# A nanobody against a gamma-butyrobetaine hydroxylase-like domain

The target is the gamma-butyrobetaine hydroxylase-like N-terminal domain-containing protein from Hyphomicrobiales.

Target sequence: MGLQPQSTVDGPLFDANDAPEEIVVARGGRDFRMSWTDGSKAETGAEQLRLRCRCAWCTRARADGEFPNAFEDVAIVAIEPFGAHAAHIRFSDGHDRGIFPWTYLRGIATGAAEAAVRPRG

Starting nanobody, numbered sequentially along the chain: QVQLVESGGGVVQTGDSLMLSCTVSGHSLSTFRMGWFRQTPRKQREFVAAIGWSEDFRIYGNSVKGRFTVSRDNAKNMVYLRMNSLKPEDTAVYFCAVTENKGQLTVSAALIDYWGQGTQVTVSS

The two are predicted to dock like this:
């Protein structure tokens, strides 16, 4: 069966945040992949997640112009479901405030850049 | 105090299957996050698999994905690692690992609160 979504207003738009059925980490937590029951997959690196953390501390750091442009060698060290719709992710740099909705993790992995992460002037 | 006892290790041949068990005592398993790690003489401890307090959330290391399955039985306070399609590279001491009620599935050995004593798995060519 192809991946032509049978989108309904009440279906995937409101329930699309299910946790993946499988998560795979590689290279000591530097690589991160997710798979869902519909066969979809998403893959990204820990640095890409760290750069796109939206917690209050990271949001403030960006507003203050103090958010780093790189996180060398950062890795995922812990992952936990947070409610039905998100993951709590801890990073090797000690940052443990990262709450990532599953849809956001997918967006990061597919290269759909969030405008809030890249100011355009 | 939390105590972890692994069992099920042994010597098998390439392509074989094996199931490891970990019995947890001293605390209720239903609130734990459990993981399996392994260590070879030439490498640091490598993350193998982890399972949350429900069976629906599992994480695997890339070297074992598709071949290993982690599961748990909360009524028996046990966690399992089913290892299929074993390779010589899977030869290691396998450790059951627990992060206490901190709400985290840990993929880093540095964050583990309690370790078992380990069980040897040896895969012959």
């Amino acid at each position: 069966m192809g991946l032509q979504p049978q989108s309904t207003v009440d279906g995937p738009l409101f329930d699309a945040n299910d946790a993946p059925e499988e998560i795979v980490v590689a290279r000591g937590g530097r690589d991160f992949r997710m798979s869902w029951t519909d066969g979809s997959k998403a893959e990204t690196g820990a640095e890409q997640l760290r750069l796109r953390c939206r917690c209050a501390w990271c949001t403030r750091a960006r507003a203050d112009g103090e958010f780093p442009n790189a996180f060398e060698d950062v890795a995922i060290v812990a992952i936990e479901p947070f409610g039905a719709h998100a993951a709590h992710i801890r990073f090797s740099d000690g940052h443990d405030r990262g709450i990532f909705p599953w849809t956001y993790l997918r967006g990061i992995a597919t290269g759909a850049a969030e405008a809030a992460v890249r100011p355009r002037g | 105090q939390v105590q972890l006892v692994e069992s099920g290790g042994g010597v098998v041949q390439t392509g074989d299957s094996l199931m490891l068990s970990c019995t947890v005592s001293g605390h209720s398993l239903s609130t734990f996050r459990m993981g399996w790690f392994r260590q070879t003489p030439r490498k640091q401890r490598e993350f193998v698999a982890a399972i949350g307090w429900s069976e629906d959330f599992r994480i695997y290391g890339n070297s074992v994905k598709g071949r290993f399955t982690v599961s748990r039985d909360n009524a028996k306070n046990m966690v399992y690692l089913r290892m299929n399609s074993l390779k010589p590279e899977d030869t290691a001491v396998y450790f059951c690992a627990v992060t206490e009620n901190k709400g985290q599935l840990t993929v880093s050995a540095a964050l583990i609160d309690y370790w078992g004593q380990g069980t040897q798995v040896t895969v012959s060519s």

All structures and effects described here are computed predictions of the binding interface, not measurements.

## Around target E80 and P81

Let's talk about R33->G, in the binder's CDR1. It is predicted to hurt binding. The arginine lies against target E80 and forms a salt bridge with it, whereas glycine makes no lasting contact. Losing that charge pair is the likely cost, and the starting design remains the template, the best design so far.

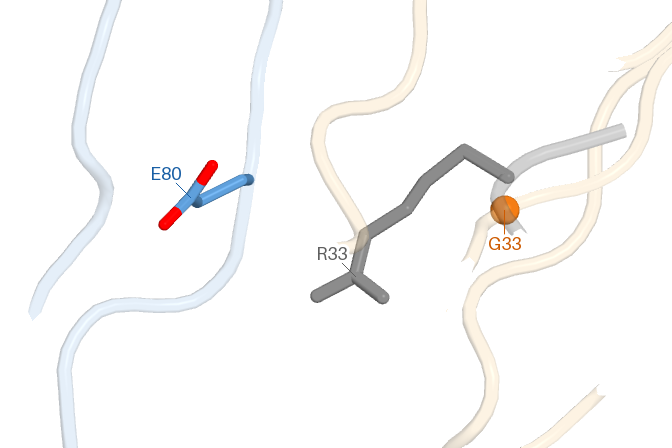
R33->G beside target E80, with the old side chain in gray, the new one in orange and target residues in blue. Throughout, dashed lines are the polar contacts of just the one model drawn; the text follows the consensus of the predictions, so the two can differ.

The effect of E55->N + F57->M + K102->I on predicted binding is favorable, and this mutant becomes the template. In CDR2, F57 rests on target A19, I23, I79, P81 and W102, while the more flexible methionine settles on target P20 and I23. Binder E55 and K102 have no steady partners, and their replacements only graze target P81 and E80, respectively.

Binder R58 gains backbone hydrogen bonding with target E21, although the salt bridge to target E80 and a hydrogen bond from binder N62 to target R33 disappear. Removing a negative charge near target E80 may help, but no single mutation can be credited.

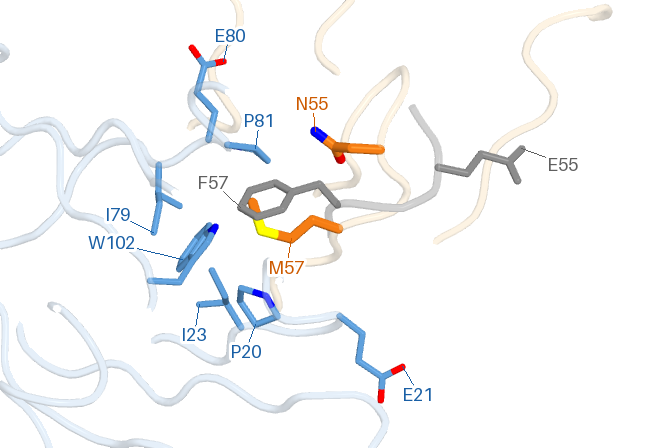
F57->M and E55->N with target P20, E21, I23, I79, E80, P81 and W102.

## CDR3 and the target strand from V77 to E80

When N55->Q + V107->P is modeled, the complex is strongly destabilized, and no reliable pose emerges. In the template, N55 only brushes target P81, but V107 in CDR3 both contacts target V77 and pairs with its backbone. Proline has no amide hydrogen to donate and could break that pairing, though the longer glutamine may also contribute. The template stays.

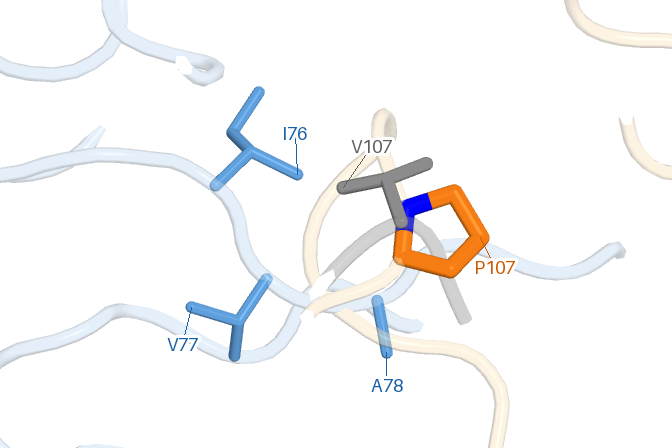
V107->P, laid onto the template's pose, with target I76, V77 and A78.

Now consider G103->P, also in CDR3. It is predicted to help binding greatly and is carried forward. Glycine and proline alike make only glancing contact with target E80, so direct packing does not explain the gain. Proline restricts the backbone and may hold the loop in a shape suited to the target. Around it, binder R33 recovers its salt bridge with target E80 and binder N55 gains a hydrogen bond to the same residue, while binder Q104 loses its backbone bond there.

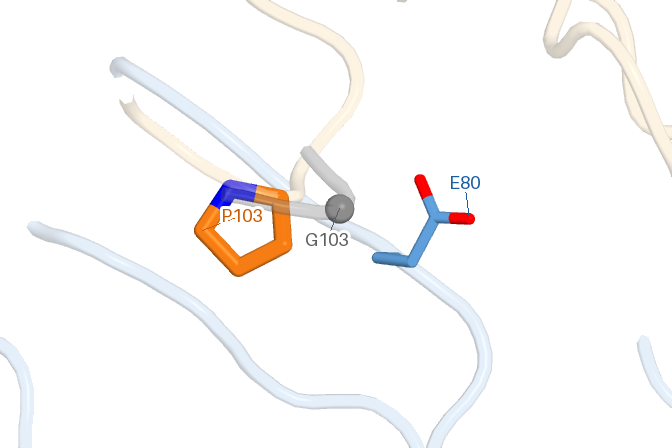
G103->P beside target E80.

The computed effect of R33->H + L111->H is severely detrimental, so neither is kept. Histidine at binder position 33, shorter and mostly uncharged, loses the contact with target E80, as glycine did. H111 in CDR3 still touches target V77, but offers that hydrophobic residue a more polar partner than leucine. The bond from binder N55 to target E80 also goes, as does the contact of binder I102 with target R90. Either mutation could be responsible.

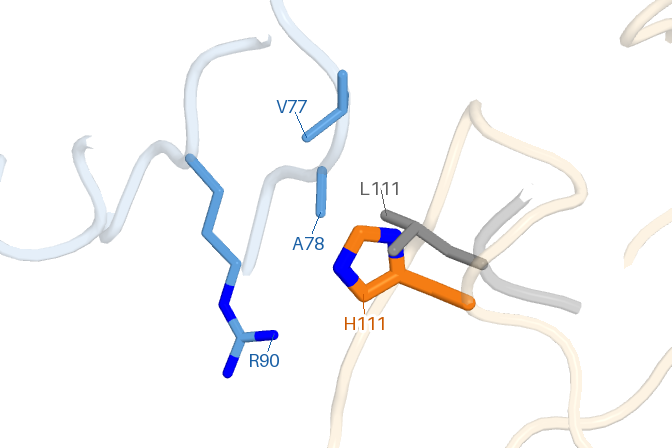
L111->H with target V77, A78 and R90.

## Backbone pairing and the side chains beside it

When M57->N + R58->H + L105->I is modeled, the complex is greatly weakened and has no dependable pose. In the template, which is retained, M57 covers target I23 and P81, and R58 pairs with the backbone of target E21 and I23. L105 uses its backbone to bond with target I79 and E80. Polar asparagine seems a poor match for the hydrophobic patch under M57, but the three effects cannot be separated here.

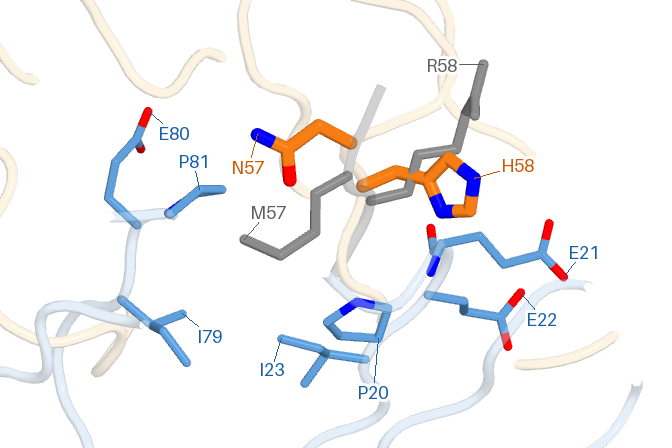
M57->N and R58->H, laid onto the template's pose, with target P20 to I23 and I79 to P81.

Let's turn to T106->D + S108->Y in CDR3. The pair is expected to hurt binding badly and is dropped. T106 lightly touches target V77 and A78, whereas aspartate just reaches target G28. Tyrosine contacts target V77, as serine does. Binder L105 picks up target V25, I76 and V77, while binder Q104 leaves target A78 and binder I59 leaves target V25. The added charge or bulk appears to push the loop out of position.

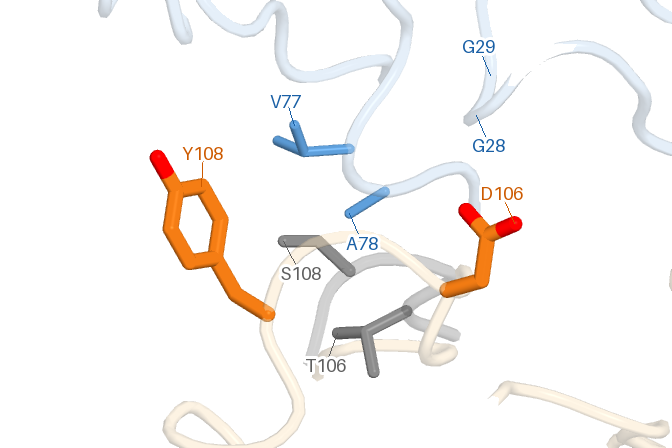
S108->Y and T106->D with target G28, G29, V77 and A78.

The effect of L105->I alone on predicted binding is essentially neutral, and the template keeps leucine. Both residues make the same backbone bonds to target I79 and E80, with only minor packing changes nearby. This suggests that the earlier triple mutant suffers mainly from its CDR2 mutations.

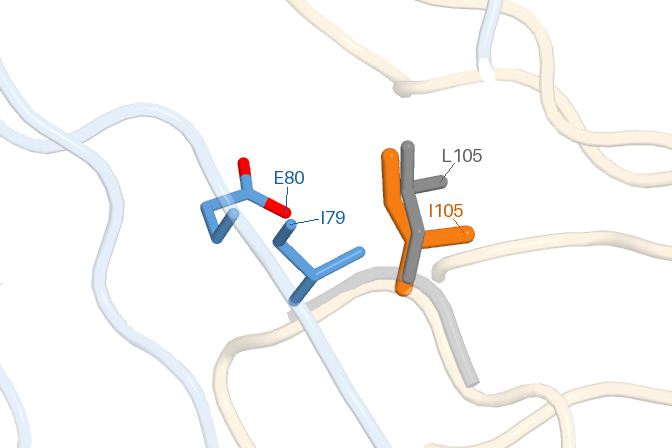
L105->I with target I79 and E80.

When N55->Q + P103->I is modeled, the complex is sharply destabilized and cannot be placed with confidence, so the template stands. Glutamine may be too long to reproduce the hydrogen bond from N55 to target E80. P103 hardly touches that residue, but isoleucine gives up its backbone restraint. Both mutants carrying Q55 lack a reliable pose, yet each also adds or removes a CDR3 proline, leaving the cause open.

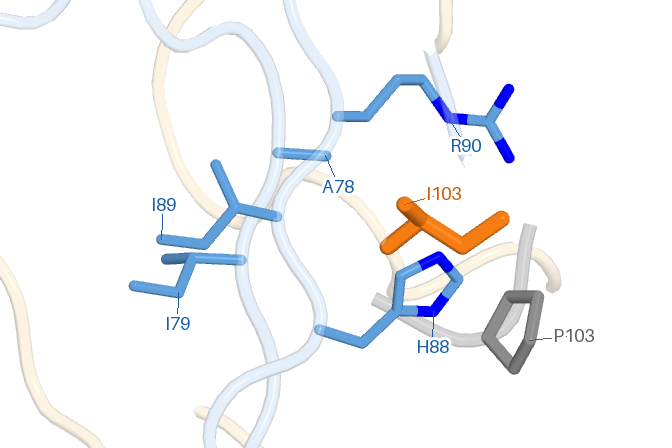
P103->I, laid onto the template's pose, with target A78, I79, H88, I89 and R90.

Next comes R58->K + I102->P + L105->D. It is predicted to hurt binding substantially and is set aside. K58 preserves the backbone pairing with target E21 and I23, but P102 loses the isoleucine's contact with target R90. D105 still pairs with target I79, yet loses the bond to target E80 and puts a negative charge beside it. Repulsion there is a plausible cause, alongside the lost packing.

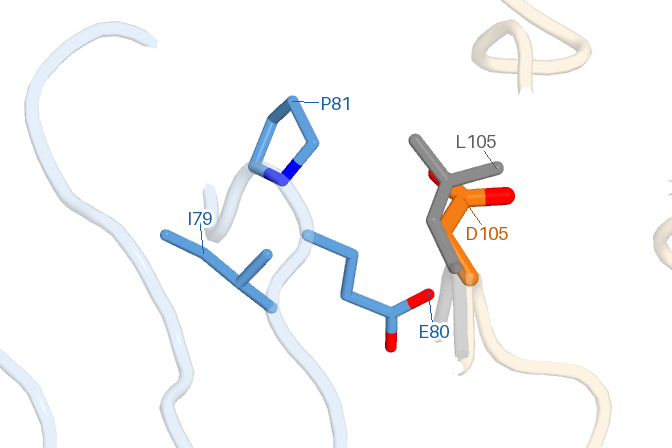
L105->D with target I79, E80 and P81.

## The CDR2 loop and its neighbors

The modeled effect of G52->S + D56->G is favorable, making this mutant the new template. Where G52 has no stable contact, serine hydrogen-bonds to target E80 and rests on target P81. Position 56 only skims target E21 either way, but glycine removes a negative charge near that glutamate and may ease the turn.

Binder N55 trades its bond to target E80 for contact with target P81, and binder R33 no longer lies against target E80. Binder M57 reaches target W102, and binder T106 bonds to the backbone of target V77. Either mutation, or both, may account for the gain.

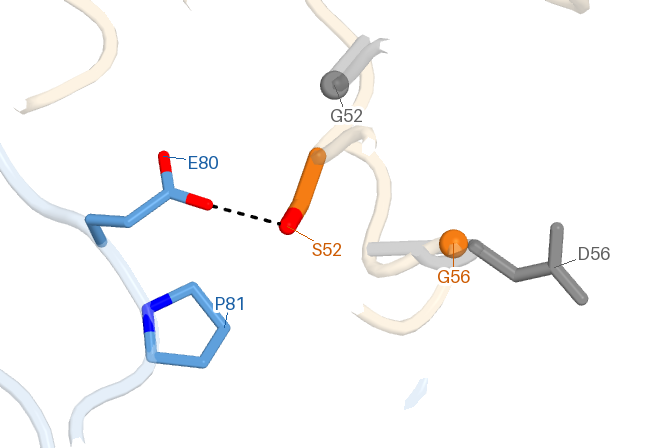
G52->S and D56->G with target E80 and P81.

When R58->K is modeled alone, the complex is practically unaffected, and arginine stays. Lysine keeps both the positive charge and the backbone bonds to target E21 and I23. It is therefore an unlikely cause of the loss seen when it accompanies P102 and D105.

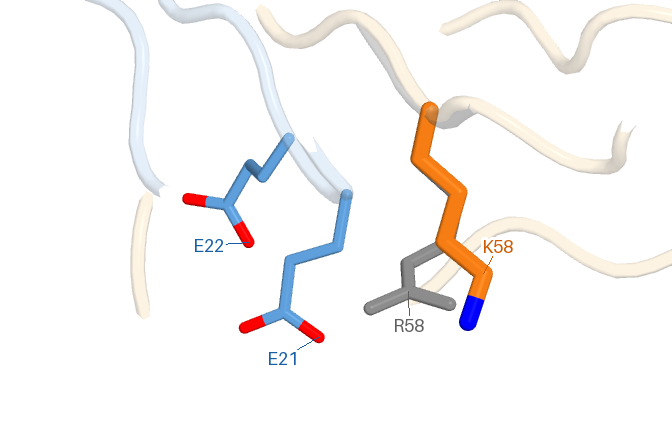
R58->K with target E21 and E22.

Let's look at G56->M + I102->L + Q104->N. It is predicted to hurt binding markedly, and the template is unchanged. M56 still only skims target E21, and L102 keeps the contact with target R90. Q104 lies across target A78, I79, E80 and H88, hydrogen-bonding to target R90 and the backbone of target H88. The shorter asparagine bonds to target H88 but no longer to target R90. Binder S52 also loses its contacts, perhaps because methionine reshapes the turn, so both loops may contribute.

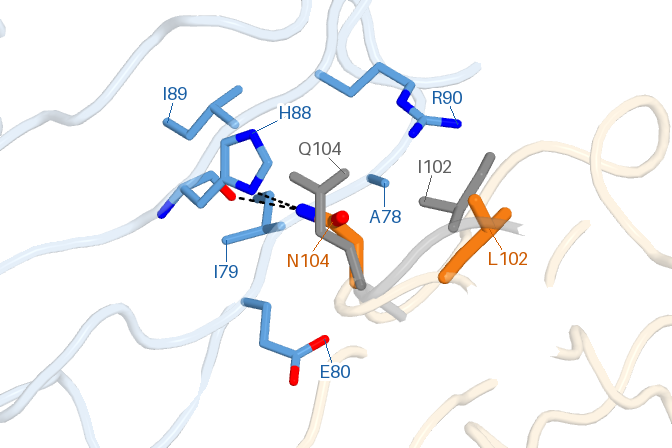
Q104->N and I102->L with target A78, I79, E80, H88, I89 and R90.

## The hydrophobic surface at target I23 and V25

The effect of M57->W + I59->Y on predicted binding is strongly detrimental, and both are discarded. In the template, M57 contacts target P20, I23, P81 and W102, and I59 contacts target I23. The mutant docks differently: tryptophan lies on target A61, E66, F67 and P68, while tyrosine touches target P68 and bonds to the backbone of target E66. The original site accommodated phenylalanine at binder position 57, but these two larger rings together may overcrowd it.

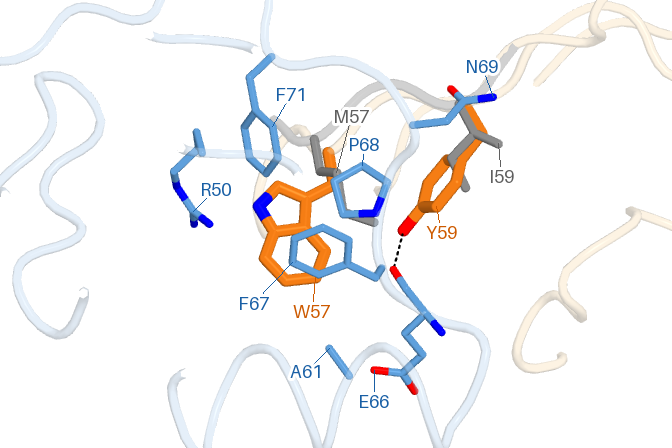
M57->W and I59->Y, with the old binder laid onto the new pose, near target R50, A61, E66 to N69 and F71.

When V107->I is modeled, the complex shows little change in stability, so valine remains. Isoleucine preserves the pairing with target V77 and extends to target V25 and I76, but binder T106 loses its bond to the target V77 backbone. The gain and loss may cancel.

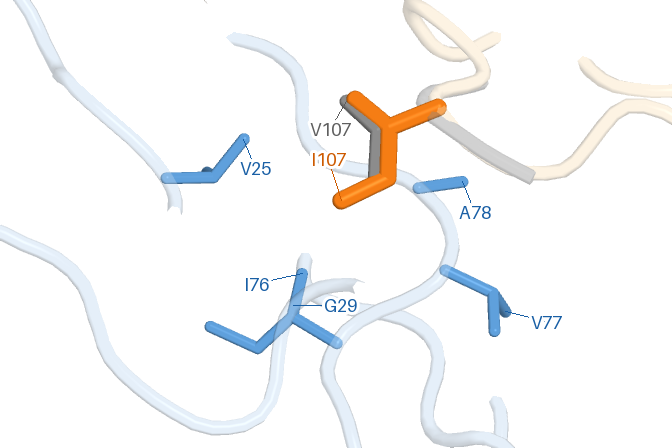
V107->I with target V25, G29, I76, V77 and A78.

## The complete interface

The best design carries G52->S + E55->N + D56->G + F57->M + K102->I + G103->P. It is predicted to bind far better than the start, with a confidently modeled interface.

Final sequence: QVQLVESGGGVVQTGDSLMLSCTVSGHSLSTFRMGWFRQTPRKQREFVAAISWSNGMRIYGNSVKGRFTVSRDNAKNMVYLRMNSLKPEDTAVYFCAVTENIPQLTVSAALIDYWGQGTQVTVSS

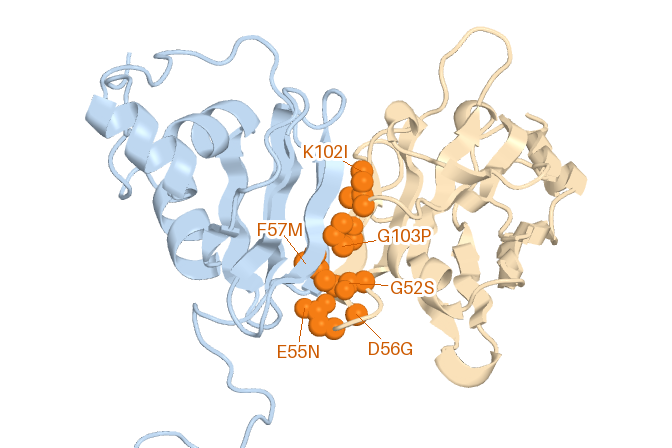
The final complex, with the target in pale blue, the binder in pale orange and side chains that differ from the start as orange spheres.

The predictions favor a binder that pairs backbones with two target strands. Binder R58, Y60 and N62 follow target E21 to V25, while binder L105 and V107 follow target V77 to I79. Conservative replacements are tolerated at binder positions 58, 105 and 107. Proline at 103 gives the clearest single gain, probably by shaping CDR3.

Target E80 is best served by hydrogen-bond donors such as binder S52 and S54. Arginine is worth keeping at binder position 33, although its salt bridge is not a steady feature of the final model. The favored design places methionine at 57 and isoleucine at 59 over target I23, leucine at 111 on target V77, and isoleucine at 102 against target R90. Glutamine at 104 spans target H88 and R90, and glycine occupies position 56.

With the caution that these were tested only in combinations, the predictions argue against negative charge near target E80, proline within the paired strand, a shorter side chain at binder position 104, polar replacements on the hydrophobic patches, and large rings at binder positions 57 and 59 together.